Engineer: The target is an ANTAR domain-containing protein from Streptomyces: MTSEASERRAVQEPYEAELSKTRLEDENLQLKQAVLSHATVDQAIGVIVALGGLAPGRSWDVLREVSQRTNIKLRHVAELIIDWAQTGDLPRDIREELESRLRQAKCRVGGGNGAP

The starting binder is a nanobody: QVQLVETGGGLVQPGGSLRLSCTASGFTFSGSFMNWVRQAPGKGLEWLSGISGKGRSIYYADSVKGRFTISRDNAKNTLYLQMNSLQPDDTAVYFCAKARPSIDADGRLIFIPDYWGQGTQVTVSS

Where does it sit?

Analyst: Its CDR2 meets the target loop at Gly88 and Asp89, while CDR3 lies against helices bearing Leu51, Trp84, Arg95 and Leu102. Numbering is sequential along each chain, without an antibody scheme. All structures and binding outcomes here are computed predictions, not assay results.

Engineer: Binder Pro101 rests on target Leu51, Trp84 and Ala85, and Phe111 on Trp84 and Gly88. Would P101I/F111M be a gain or a loss for binding?

Analyst: A predicted loss, so the start remains the working design. Ile101 loses target Leu51 and Met111 loses Trp84, although binder Ile103 now reaches Trp84. The original rings may fit better, but neither substitution can be blamed alone.

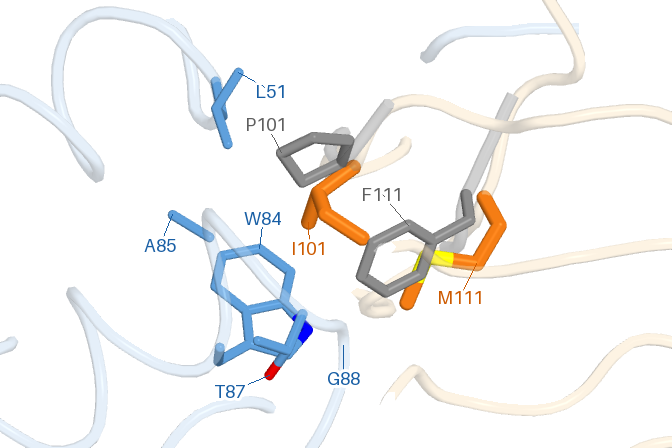
P101I/F111M near target Leu51, Trp84 and Gly88, with old side chains gray, new ones orange and target residues blue. Each close-up shows one of several predicted models, with close polar atoms joined by dashes; the discussion ignores those that don't recur across predictions.

Engineer: Binder Lys54 forms a salt bridge with target Asp83 and meets Asp89 through packing and a backbone hydrogen bond. Label K54H as gain, loss or neutral.

Analyst: Neutral in the prediction, and not kept. Histidine retains the Asp89 contacts without the salt bridge, suggesting that the bridge adds little.

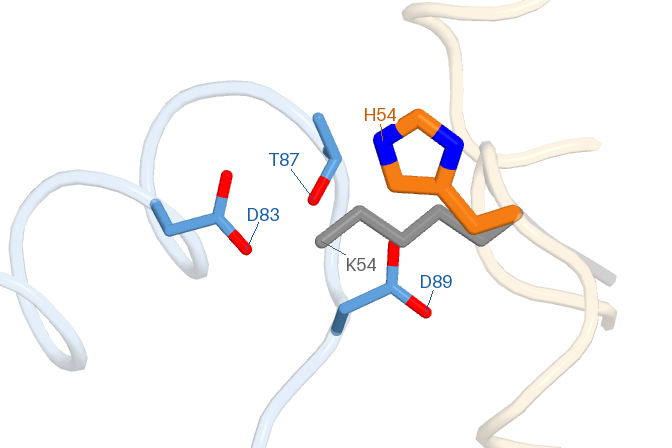
K54H beside target Asp83 and Asp89.

Engineer: Binder Arg56 only grazes target Asp89. True or false: R56M would boost affinity.

Analyst: False; predicted affinity stays level, and arginine stays. Methionine also grazes Asp89, so the charge seems unimportant here.

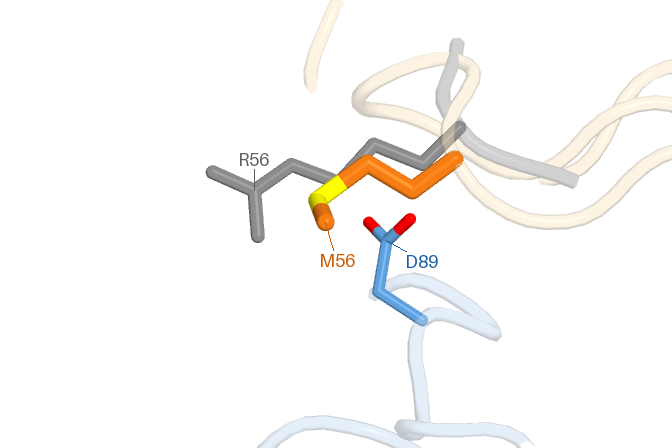
R56M beside target Asp89.

Engineer: Binder Gly107 lightly touches target Glu99, Leu102, Arg103 and Lys106. Would G107Y be a gain or a loss?

Analyst: A computed loss. Tyrosine packs against the last three, and the backbone of binder Asp106 bonds to Arg103, but binder Tyr59 loses its hydrogen bond to target Arg95. Accommodating the ring may shift the binder at a cost elsewhere.

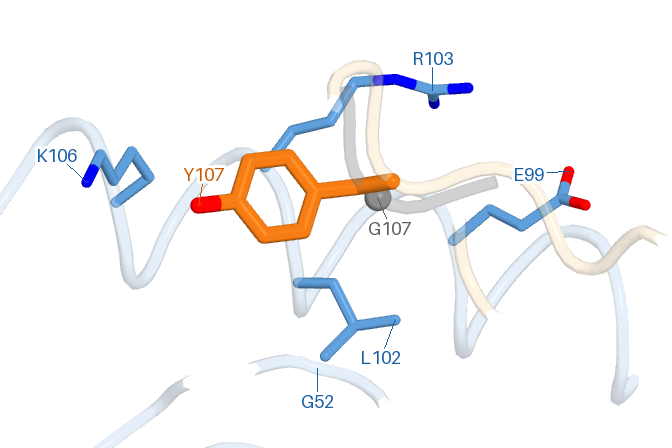
G107Y near target Leu102, Arg103 and Lys106.

Engineer: Binder Ser52 lies against target Gly88 and Asp89, hydrogen-bonding to the latter, while binder Asp104 skims target Lys106. How would you label S52R/D104Q?

Analyst: A large predicted loss. No reliable binding arrangement emerges, so there are no new contacts to read. Arginine may be too long for serine's space, though its effect is not isolated.

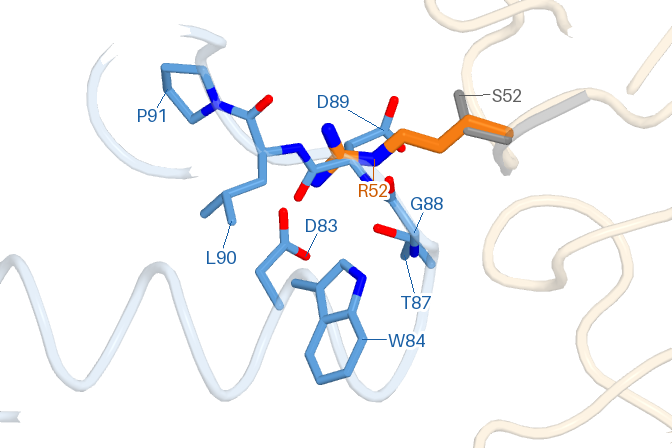
S52R overlaid on the working design's pose, near target Gly88 and Asp89.

Engineer: Binder Leu109 nestles among target Trp84, Arg95, Leu98 and Glu99, its backbone bonding to Arg95 and Glu99. True or false: G107L/L109K, which also replaces the lightly touching glycine, would boost affinity.

Analyst: False; predicted affinity falls sharply, and the binder's placement is uncertain. Burying a charge in leucine's largely nonpolar seat is probably costly, and bulk at 107 may add to that.

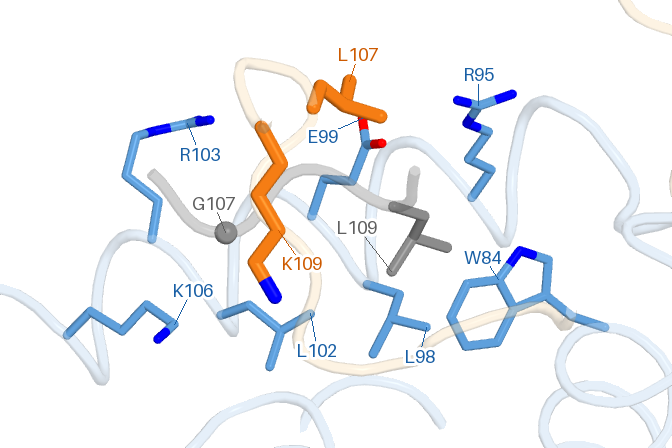
G107L/L109K overlaid on the working design's pose, near target Trp84, Leu98 and Leu102.

Engineer: Binder Tyr59 hydrogen-bonds to target Arg95, and binder Ser102 brushes target Leu51 and Trp84. Would Y59V/S102P be a gain or a loss?

Analyst: A large computed loss, with no dependable model of the complex. Valine lacks the bonding hydroxyl, and proline could distort CDR3; either might be responsible.

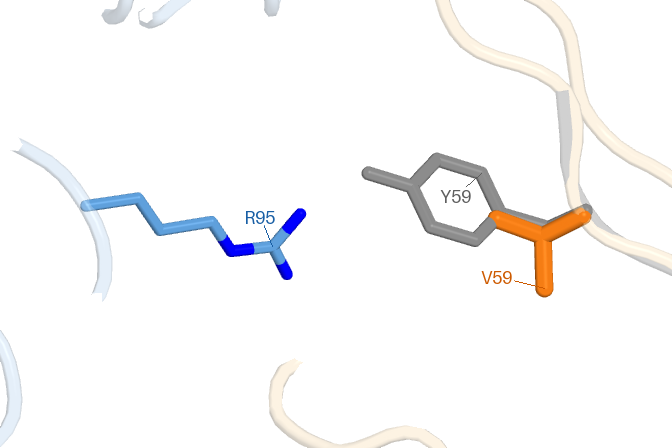
Y59V overlaid on the working design's pose, beside target Arg95.

Engineer: Binder Ser57 sits at the edge of target Gly88 and Asp89, where binder Ser52 packs. Label S52N/S57N as gain, loss or neutral.

Analyst: A predicted loss. Asn52 still bonds to Asp89 but stops packing, and Asn57 only skims Asp89. Binder Tyr59 loses its Arg95 bond and Phe111 its Trp84 packing. The larger side chains may push the binder out of position.

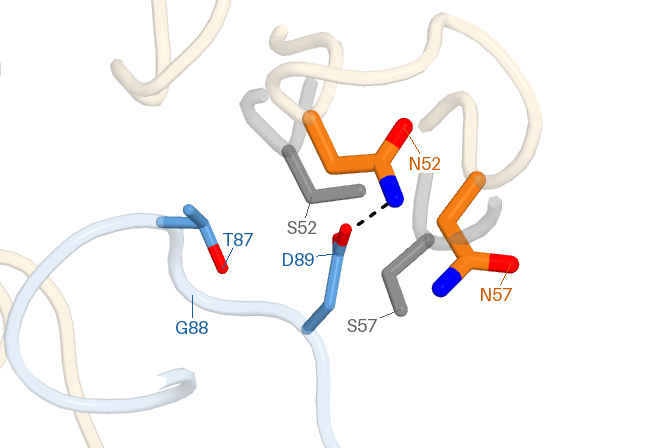
S52N/S57N near target Gly88 and Asp89.

Engineer: Binder Asp106 grazes target Arg103 and Lys106, while Leu109 sits between target Trp84 and the Arg95 helix. True or false: D106W/L109V would boost affinity.

Analyst: False; modelled affinity goes down. Trp106 remains peripheral, and Val109 keeps target Trp84 and Glu99 but loses Arg95 and Leu98. The same Tyr59 and Phe111 contacts disappear again. Valine is plausibly too short, though tryptophan may contribute.

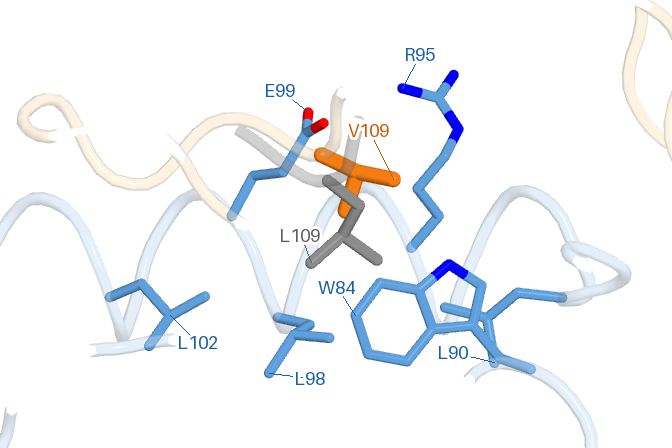
L109V among target Trp84, Arg95, Leu98 and Glu99.

Engineer: Binder Phe111 lies on target Trp84 and Gly88. Would F111Y be a gain or a loss?

Analyst: A predicted gain, and this becomes the working design. Tyrosine still packs against Gly88 and hydrogen-bonds to target Trp84, Arg95 and the Gly88 backbone. Binder Ile103 also reaches Trp84. The hydroxyl apparently finds polar partners while the ring preserves the shape.

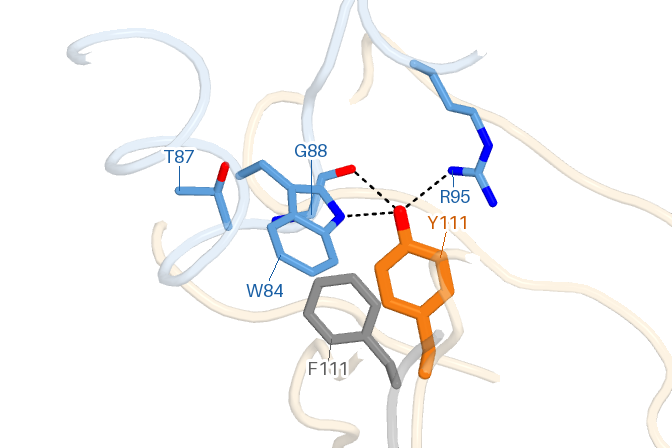
F111Y beside target Trp84, Gly88 and Arg95.

Engineer: Binder Gly31, in CDR1, brushes target Gln86 and Thr87, and Gly107 skims the target's Leu102 helix. What label fits G31N/G107W?

Analyst: A large predicted loss. Asn31 packs against target Thr87, and Trp107 against target Gly52 and Lys106. However, binder Ile103 leaves Trp84 and Tyr111 loses its Arg95 bond. Bulk at 107 again seems disruptive, although Asn31 could share the blame.

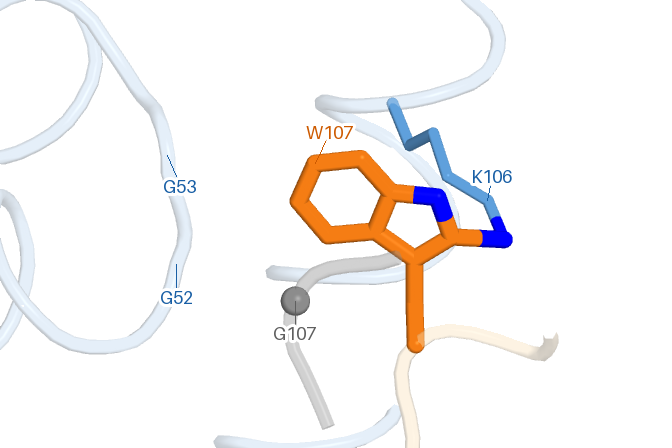
G107W near target Gly52 and Lys106, with the earlier binder overlaid on the new pose.

Engineer: Binder Ile103 contacts target Leu51, Gly52, Trp84 and Leu102, while Asp104 just reaches target Lys106. True or false: I103L/D104G would boost affinity.

Analyst: False; predicted affinity goes down. Both positions keep their partners, and the backbone of binder Gly53 gains a bond to target Asp89, so the contacts don't explain it.

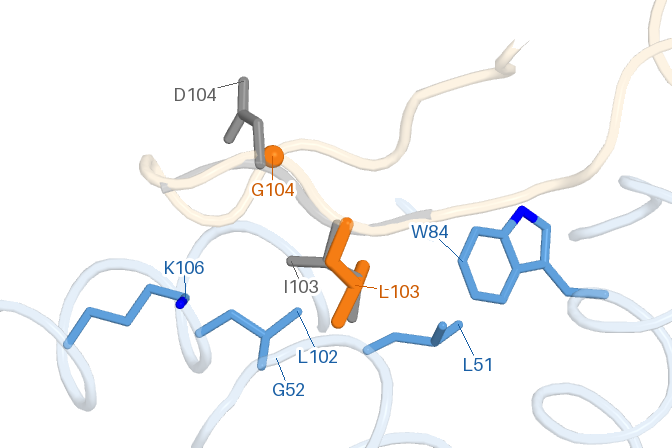
I103L/D104G near target Leu51, Trp84, Leu102 and Lys106.

Engineer: Binder Gly31 still brushes target Gln86 and Thr87, and Lys54 engages target Asp83 and Asp89. Label G31K/K54N as gain, loss or neutral.

Analyst: A computed gain, and both substitutions join the working design. Lys31 remains a glancing contact. Asn54 packs against Asp89, without the salt bridge or backbone bond. Binder Phe33 now rests on target Gly88, and Ser57 bonds to Asp89. The fit around that loop may improve, but neither substitution earns sole credit.

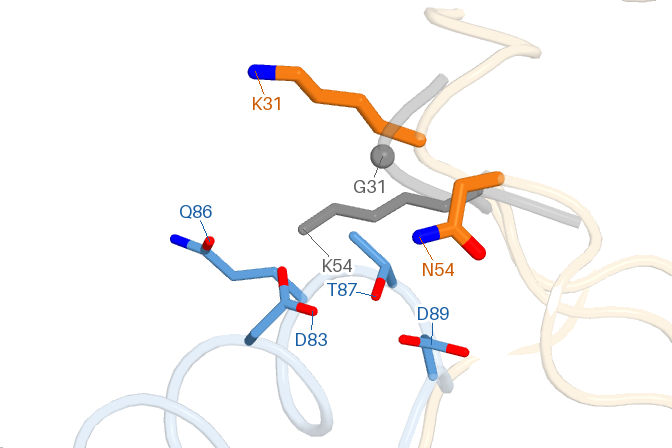
G31K/K54N near target Asp83, Gln86, Thr87 and Asp89.

Engineer: Binder Ser52 now packs against and bonds to target Asp89, and Asp106 grazes target Arg103 and Lys106. True or false: S52G/D106S would boost affinity.

Analyst: True, predicted affinity goes up, and both carry forward. Gly52 only skims target Thr87 through Asp89, and Ser106 stays peripheral. Binder Ser57 loses a bond to Asp89, but the backbones of binder Gly53, Asn54 and Arg56 gain bonds to it. Removing a side chain may let CDR2 close around the carboxylate, though D106S could also help.

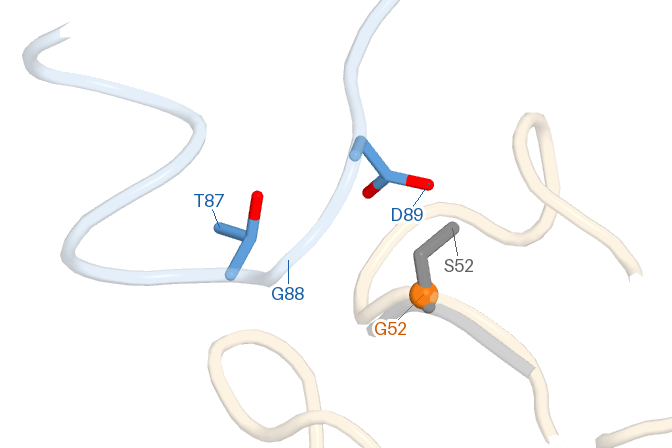
S52G beside target Thr87, Gly88 and Asp89.

Engineer: Binder Gly52 skims that loop, and Pro101 rests on target Trp84 and Ala85. Would G52P/P101N be a gain or a loss?

Analyst: A large predicted loss. Pro52 packs against target Gly88 and Asp89, while Asn101 lies on Trp84 and bonds to the Trp84 and Ala85 backbones. Asp89 gains a salt bridge with binder Arg56 and a bond with Ser57, but loses those from the Gly53, Asn54 and Arg56 backbones. That looks like a poor trade, and losing the rigidity of Pro101 may also matter.

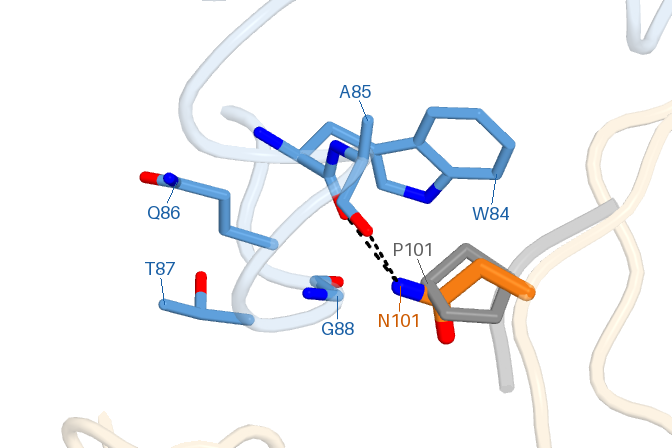
P101N beside target Trp84 and Ala85.

Engineer: Binder Asn54 packs against and hydrogen-bonds to target Asp89, with Pro101 still on Trp84 and Ala85. Which label suits N54F/P101W?

Analyst: A large computed loss, without a trustworthy placement. Phenylalanine's side chain cannot hydrogen-bond as asparagine's does, and tryptophan may overcrowd proline's space. Their effects cannot be separated.

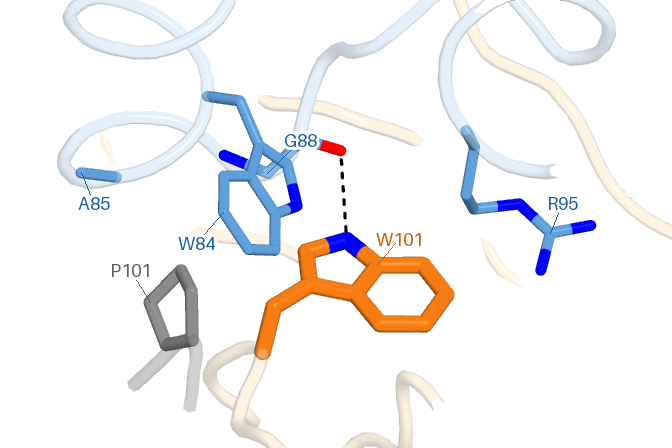
P101W overlaid on the working design's pose, near target Trp84 and Ala85.

Engineer: Which design is best overall?

Analyst: The one carrying G31K/S52G/K54N/D106S/F111Y, which has a confidently modelled interface and is predicted to bind far better than the start: QVQLVETGGGLVQPGGSLRLSCTASGFTFSKSFMNWVRQAPGKGLEWLSGIGGNGRSIYYADSVKGRFTISRDNAKNTLYLQMNSLQPDDTAVYFCAKARPSIDASGRLIYIPDYWGQGTQVTVSS

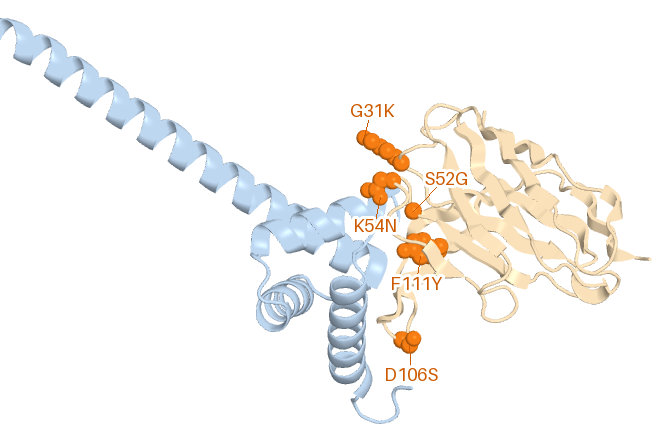
The final complex, with the target pale blue, the binder pale orange and side chains that differ from the start as orange spheres.

Engineer: What does this target want from a binder?

Analyst: The predictions favor a CDR2 that surrounds target Asp89 with backbone hydrogen bonds, with glycine at binder position 52 and asparagine at 54. The salt bridge to target Asp83 appears dispensable. Around target Trp84 and the nearby leucines, they favor the binder's nonpolar Pro101, Ile103 and Leu109, with tyrosines at 59 and 111 bonding to target Arg95. Only Tyr111 shows its benefit in isolation.

They disfavor bulk at binder position 107, even when it adds contacts. Paired substitutions also argue, less directly, against enlarging 52, replacing Pro101, or putting a charged or shorter side chain at 109.